Editing a minibinder against KaiB-like protein 2

The target is KaiB-like protein 2 from Legionella: MTKMILKLYIVGHGSISKRAIKNLKAICELPELEGLCDIEVIDLSKDYNLAEKEKILATPVLIRKEPLPQKRIIGDLSNYQKVLEILEEPISKFL

The starting minibinder, our first template, is: NEEDNEELTEDEVLEELRKMFKMYVELIKNGATDSEELRERAKRMRRRVKDIKIVERQLKKLGKEAKKEGLEEYFKHFKFLILALMRRKQ

In silico complex, binder last:
């Protein structure tokens, strides 16, 4: 596994956002990912333009910025195995 | 049947927001990997609504419906994101 840059976009800190944050931290502590995650939580309620720039219309959303290609997972990240499977998908070898 | 230029009525705005909110809830619950279809619908609505106050009024009605269905938390995120997209234009 290569190191990953992960950004979690939320709107405020309601229970859905808190669950997504808790689950992201737990996922990044799994043996498959331990020491590989660079996590940032970004609250869109503080920047209207950022949602449009990132083409976000559903939150919470986890975006793997690196490695390419980027991956997105919408929701509270409660299905850890689904999240792992998406994050472990290999990069395109044509790039 | 592409009517992107025609202005939506208040009832049409409410119905479109209902469809979009249903899609939104499904995206969240199913752990979807993109929101592009939802985003495209919202942009089409933005082109067909001249007064953002119409959207605000219909979101208020939808919020009451969402509360009755136990979906208030989903609605808070949805409302913020829809209004953020609508406000991108003056």
């Amino acid at each position: 596994m290569t190191k990953m840059i992960l950004k979690l976009y939320i709107v405020g800190h309601g229970s859905i956002s808190k669950r997504a944050i808790k689950n992201l931290k737990a996922i990044c502590e799994l043996p498959e990912l331990e020491g590989l995650c660079d996590i940032e939580v970004i609250d869109l309620s503080k920047d209207y333009n950022l949602a449009e720039k990132e083409k976000i219309l559903a939150t919470p959303v986890l975006i793997r910025k690196e490695p390419l290609p980027q991956k997105r997972i919408i929701g509270d990240l409660s299905n850890y195995q689904k999240v792992l499977e998406i994050l472990e998908e290999p990069i395109s070898k044509f790039l | 049947n592409e009517e992107d230029n025609e202005e939506l009525t208040e009832d049409e705005v409410l119905e479109e927001l209902r469809k979009m909110f249903k899609m939104y809830v499904e995206l969240i619950k199913n752990g979807a990997t993109d929101s592009e279809e939802l985003r495209e619908r919202a942009k089409r609505m933005r082109r067909r609504v001249k007064d953002i106050k119409i959207v605000e009024r219909q979101l208020k009605k939808l919020g009451k419906e969402a509360k009755k269905e136990g979906l208030e938390e989903y609605f808070k995120h949805f409302k913020f994101l829809i209004l953020a997209l609508m406000r991108r234009k003056q």

All structures and binding outcomes described here are computed, not measured.

Would you regret ordering the binder with isoleucine in place of Arg88? Not really; predicted binding is about the same, and the template stays. Either side chain rests against the target's Glu52 from this loop position, which suggests that a positive charge is unnecessary here.

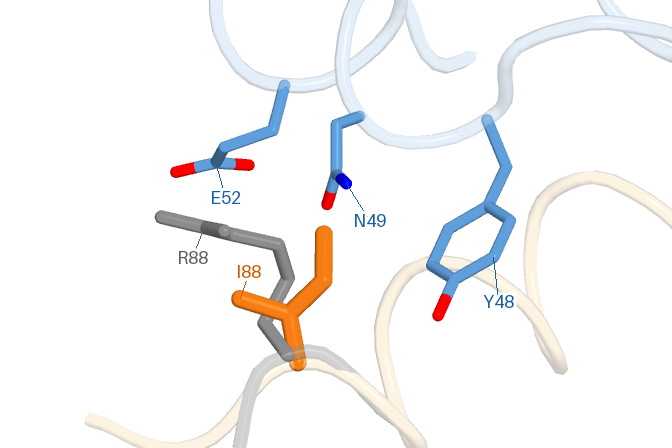
Isoleucine in place of Arg88, with the old side chain gray, the new one orange, and target residues Tyr48, Asn49 and Glu52 blue. Throughout, dashed lines are the polar contacts of just the one model drawn; the text goes by what most predictions agree on, which may be fewer bonds.

Are leucine in place of Ala32 and tryptophan in place of Tyr74 together expected to increase affinity? No; a large decrease is expected. In the template, loop residue Ala32 shares a backbone hydrogen bond with the target's Ile74, while Tyr74, in the fourth helix, lies against the target's Ile16. The mutant cannot be placed reliably on the target. Added bulk may be the trouble, but either edit could be responsible.

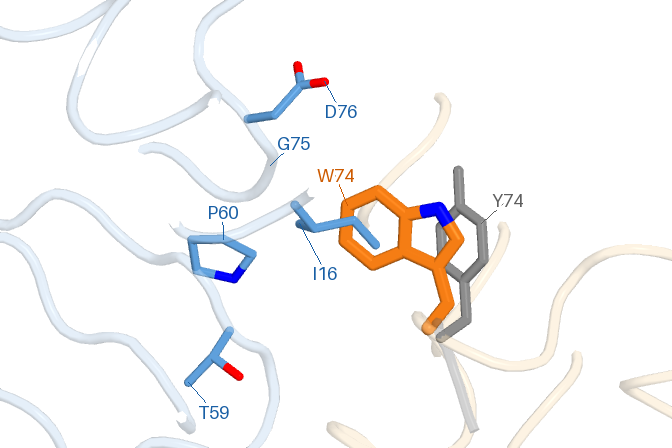
Tryptophan in place of Tyr74, with the target's Ile16, Thr59 and Pro60.

Compare the template with a mutant carrying tryptophan in place of Ala84: which is predicted to bind more tightly? The template, by far. Ala84 sits in the fourth helix against the target's Tyr48, and with tryptophan no dependable bound arrangement emerges. A space that suits a methyl group probably cannot hold a double ring.

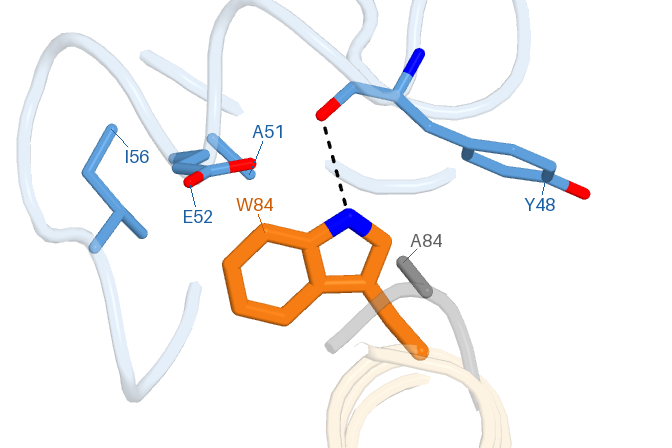
Tryptophan in place of Ala84, with the target's Tyr48, Ala51, Glu52 and Ile56.

True or false: phenylalanine in place of Leu27, with valine in place of Glu73, strengthens binding. False; predicted binding gets much weaker. Leu27, in the first helix, only grazes the target's Ala58 and Ile74. Glu73, in the fourth, hydrogen-bonds to the target's Ser15 and leans on its Ile16. Valine's side chain cannot hydrogen-bond, but the mutant's placement is uncertain and the edits cannot be judged separately.

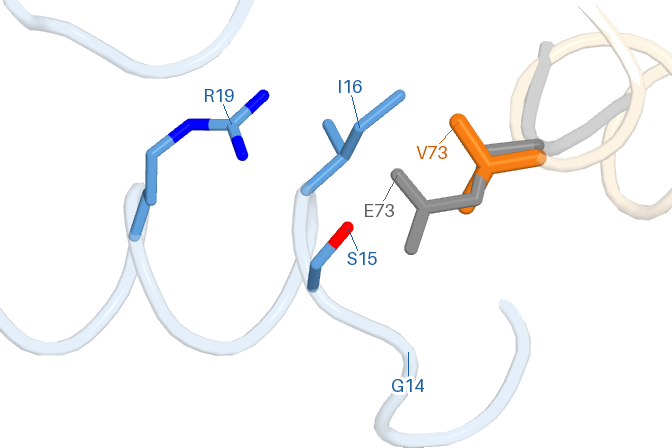
Valine in place of Glu73, with the target's Gly14, Ser15 and Ile16.

Is the effect on affinity of isoleucine in place of Phe80 positive, negative or null? Negative, in the prediction. From the fourth helix, the phenylalanine ring spans the target's Val11, Leu44, Ser45 and Tyr48. Isoleucine reaches only Val11 and Tyr48, so this patch seems to need breadth as well as a nonpolar surface.

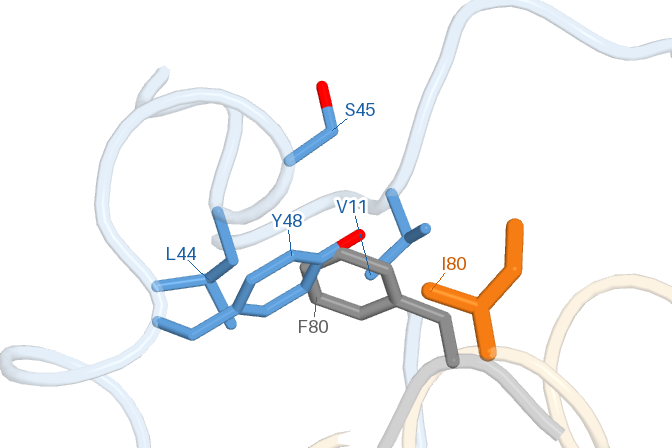
Isoleucine in place of Phe80, with the target's Val11, Leu44, Ser45 and Tyr48.

Does glutamine in place of Ile28, together with lysine in place of Arg39, enhance binding? No, it sharply reduces predicted binding. In the first helix, Ile28 lies on the target's Ile74 and Gly75; glutamine loses Gly75 and hydrogen-bonds to the target's Thr59 backbone. In the second helix, lysine gives up arginine's salt bridge to the target's Glu52, bonds to the backbone of its Lys55 and approaches its Arg72. Repulsion between like charges could hurt, as could burying a polar amide.

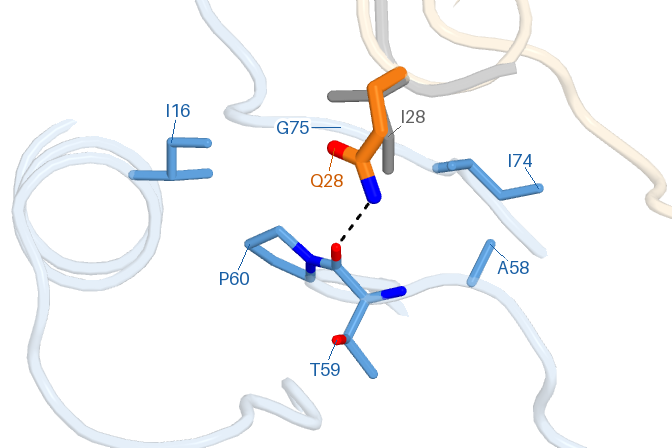
Glutamine in place of Ile28, with the target's Thr59, Ile74 and Gly75.

Is tyrosine in place of Arg39 an order you would regret? Not really; modelled binding hardly changes, so arginine stays. Arginine touches the target's Lys55 and Leu57 besides pairing with its Glu52, whereas tyrosine keeps only Lys55. The salt bridge appears dispensable, though contacts also shift elsewhere.

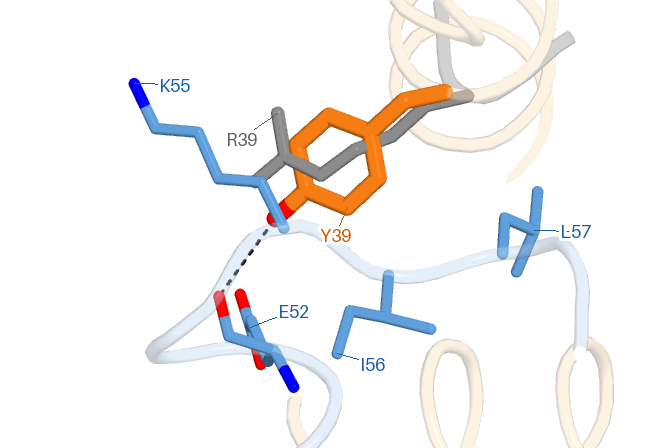
Tyrosine in place of Arg39, with the target's Glu52, Lys55 and Leu57.

Is tryptophan in place of Arg39 expected to increase affinity? Yes, an increase is expected, and this mutant becomes the template. The salt bridge goes, but the broad ring covers the target's Glu52, Lys55 and Leu57, which may be why it outdoes tyrosine. Among other shifts, the binder's Thr33 now meets the target's Ile86.

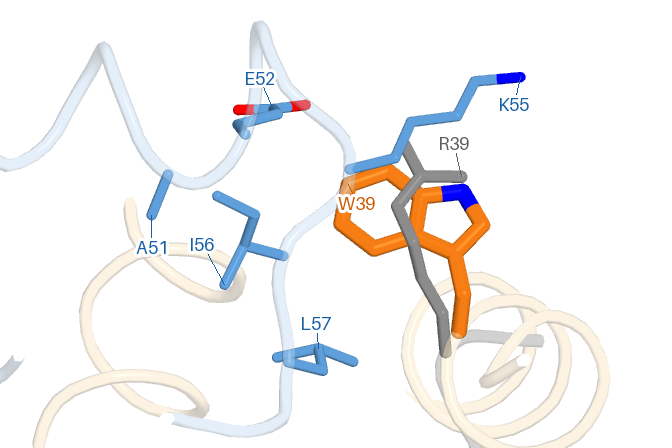
Tryptophan in place of Arg39, with the target's Glu52, Lys55 and Leu57.

Which is modelled to bind more tightly, the new template or a mutant with lysine in place of Phe80? The template. Lysine retains the target's Val11 but loses its Leu44, Ser45 and Tyr48. As with isoleucine, incomplete coverage of the patch is the likely cost.

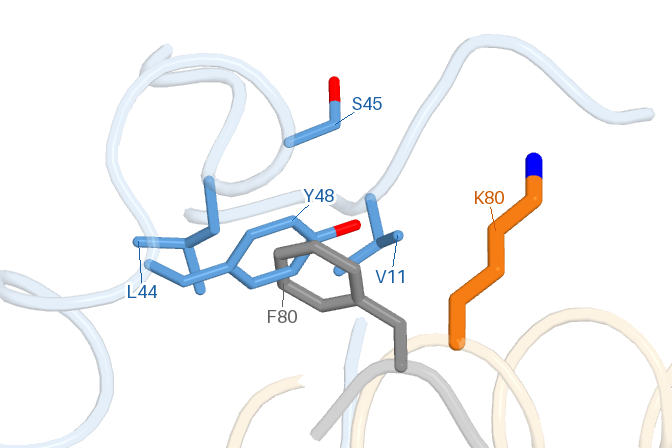
Lysine in place of Phe80, with the target's Val11, Leu44, Ser45 and Tyr48.

True or false: alanine in place of Glu73 strengthens binding. False; computed binding weakens. In this template, glutamate hydrogen-bonds to the target's Ser15 side chain and to the backbone of Ser15 and Ile16. Alanine merely touches Ile16, suggesting that those polar contacts matter.

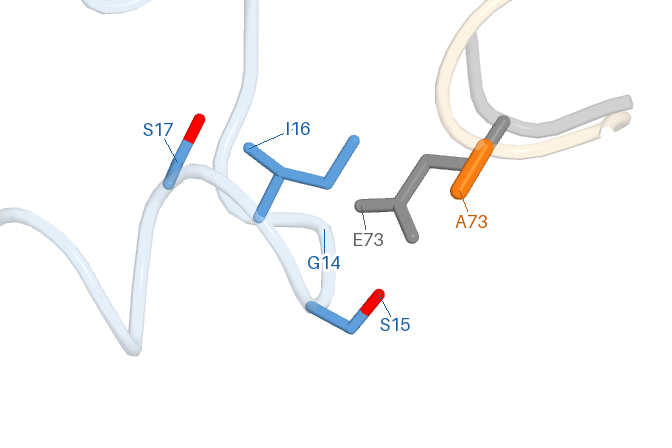
Alanine in place of Glu73, with the target's Ser15, Ile16 and Ser17.

Is the predicted effect of aspartate in place of Thr33 positive, negative or null? Strongly negative. This loop threonine rests on the target's Ile86, whereas aspartate leaves it and only brushes the target's Arg72. A charge beside a nonpolar surface, with no firm salt bridge to compensate, is plausibly costly.

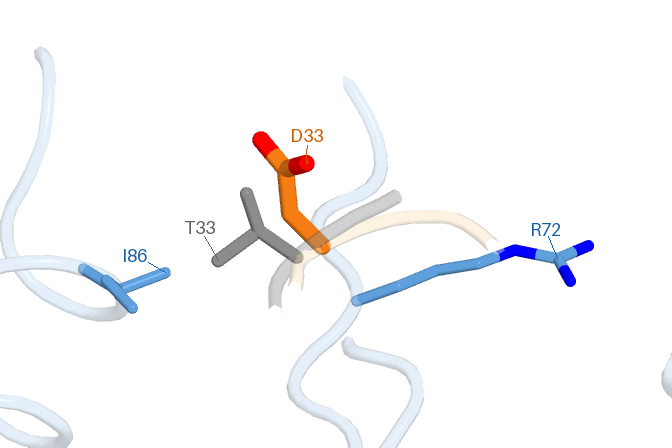
Aspartate in place of Thr33, with the target's Arg72 and Ile86.

Does valine in place of Asn30 enhance binding? No, predicted binding is essentially unaltered, and the edit is not kept. Both residues hydrogen-bond to the target's Lys82 through the backbone of the binder's first helix, which probably explains the tolerance.

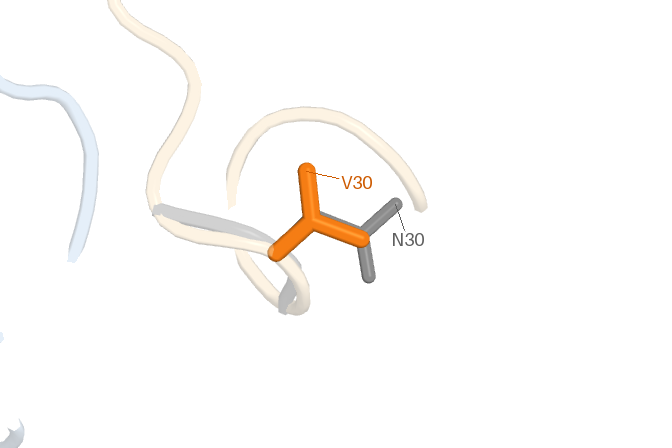
Valine in place of Asn30, with no target residue near enough to draw.

Would you regret ordering methionine in place of Leu81? Not really; expected binding is about equal, and leucine stays. Both reach the target's Val11 and Leu57 from the fourth helix. Methionine trades the target's Ala58 and Thr59 for its Leu44 and Ile56, apparently an even exchange.

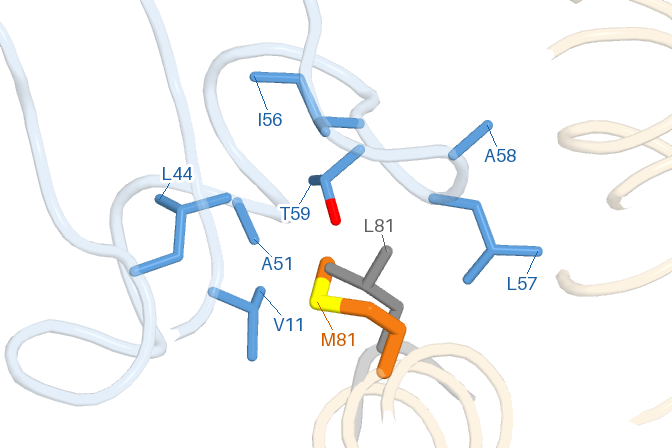
Methionine in place of Leu81, with the target's Val11, Leu44, Ile56 and Leu57.

Should aspartate in place of Asn30, with alanine in place of Leu38, increase affinity? No; a large decrease is expected. Aspartate preserves the backbone bond to the target's Lys82. Leu38, in the second helix, presses on the target's Leu57, which alanine scarcely reaches, and the binder's Tyr24 loses that contact too. Uncovering Leu57 is a plausible cause, though the new charge may contribute.

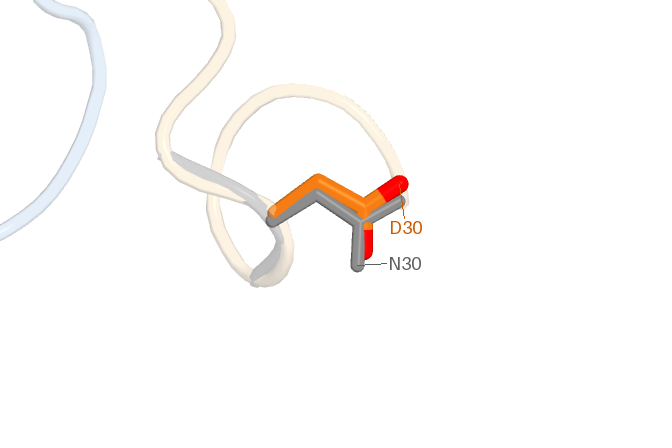
Aspartate in place of Asn30, with no target residue within drawing range.

Compare the template with a mutant carrying leucine in place of Arg87: which binds more tightly? The template is predicted to. Arg87, in the fourth helix, has no lasting target contact in this template, and leucine only skims the target's Tyr48. The contacts do not explain the decline.

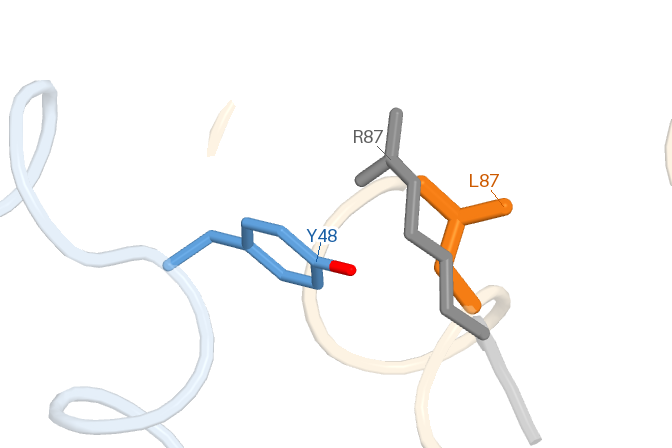
Leucine in place of Arg87, with the target's Tyr48.

True or false: valine in place of Ile28, with serine in place of Arg88, strengthens binding. True, predicted binding improves, and both edits join the template. Valine only grazes the target's Ala58, Thr59, Ile74 and Gly75, where isoleucine sits snugly. Serine hydrogen-bonds to the target's Glu52, while Arg88 by now has no stable partner on the target. That bond may help, but neither edit can be credited alone.

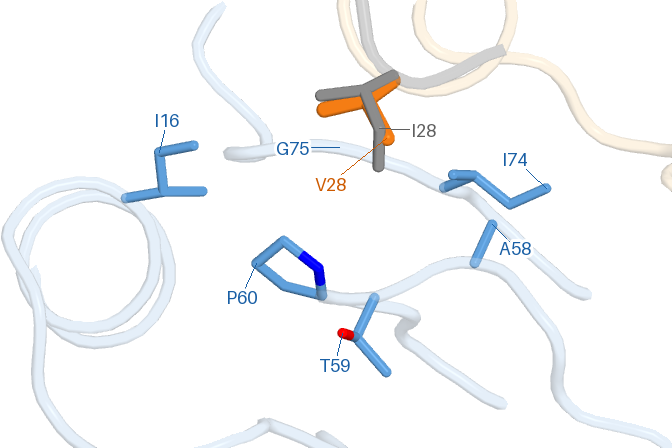
Valine in place of Ile28, with the target's Ala58, Thr59, Ile74 and Gly75.

Is the effect on predicted affinity of asparagine in place of Tyr24 positive, negative or null? Positive, and this mutant becomes the template. From the first helix, tyrosine lies on the target's Ala58 and hydrogen-bonds to its Thr59 backbone. Asparagine bonds to the target's Leu57 backbone instead. A compact amide may suit this loop better, although the contacts alone do not settle why.

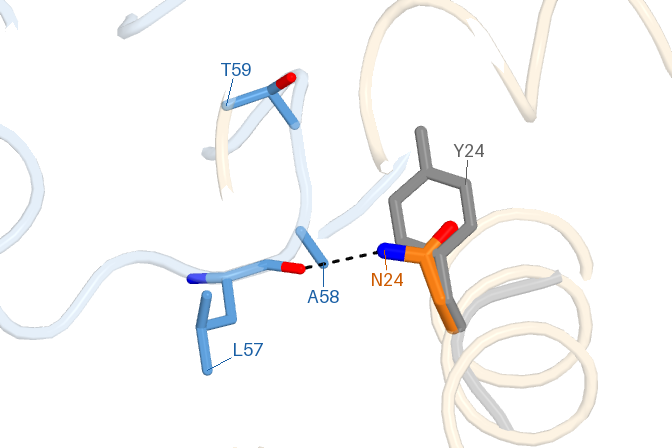
Asparagine in place of Tyr24, with the target's Leu57, Ala58 and Thr59.

Does arginine in place of Trp39, with phenylalanine in place of His77, enhance binding? No, it greatly reduces modelled binding. Arginine keeps the target's Leu57 but loses its Glu52 and Lys55. His77, in the fourth helix, touches the target's Val11 and hydrogen-bonds to its Thr59 side chain and backbone. Phenylalanine touches more of the target but cannot make those bonds. Either loss could matter.

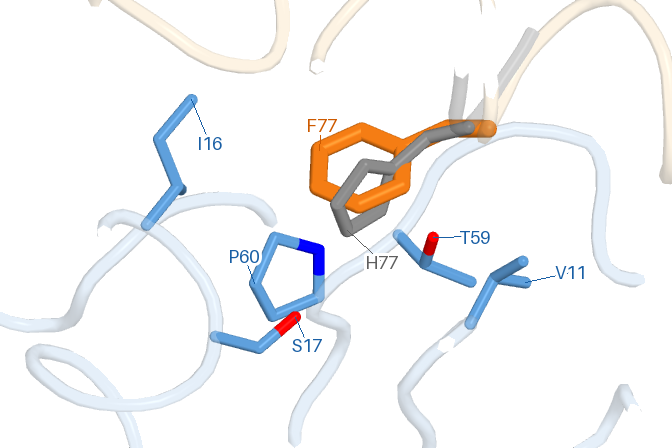
Phenylalanine in place of His77, with the target's Val11, Ile16, Thr59 and Pro60.

The best design carries Asn24, Val28, Trp39 and Ser88, has a confidently modelled interface, and is predicted to bind far better than the start: NEEDNEELTEDEVLEELRKMFKMNVELVKNGATDSEELWERAKRMRRRVKDIKIVERQLKKLGKEAKKEGLEEYFKHFKFLILALMRSKQ

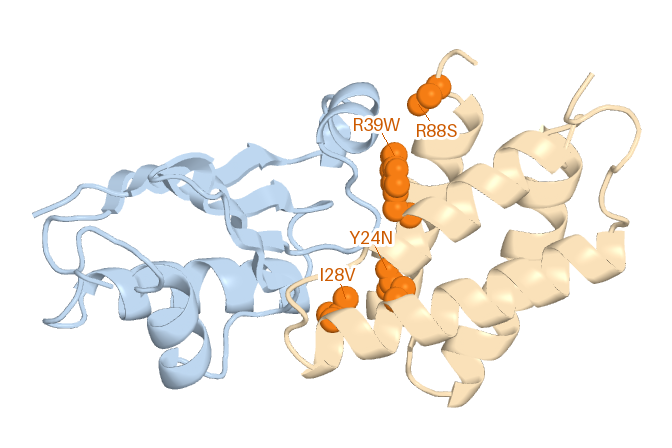
The final complex, with the target pale blue, the binder pale orange, and side chains that differ from the start as orange spheres.

The predictions favor a binder that covers the target's nonpolar surfaces with well-sized side chains. That means a broad ring at binder position 80 over the target's Val11, Leu44 and Tyr48, leucine or methionine at 81, and a small residue at 84. Tryptophan at binder position 39 spans the target's Glu52, Lys55 and Leu57, with the binder's Leu38 alongside, while its Thr33 covers the target's Ile86.

They also favor hydrogen bonds around that packing, from the binder's Glu73 to the target's Ser15 and from its Asn24 to the target's Leu57 backbone. The binder's His77, Leu38, Val28 and Ser88 look worth keeping, though their evidence comes from paired edits. The backbone of binder positions 30 to 32 holds the target's Lys82 and Ile74. In the binder, the predictions argue against tryptophan at 84, aspartate at 33, isoleucine or lysine at 80, alanine at 73 and leucine at 87.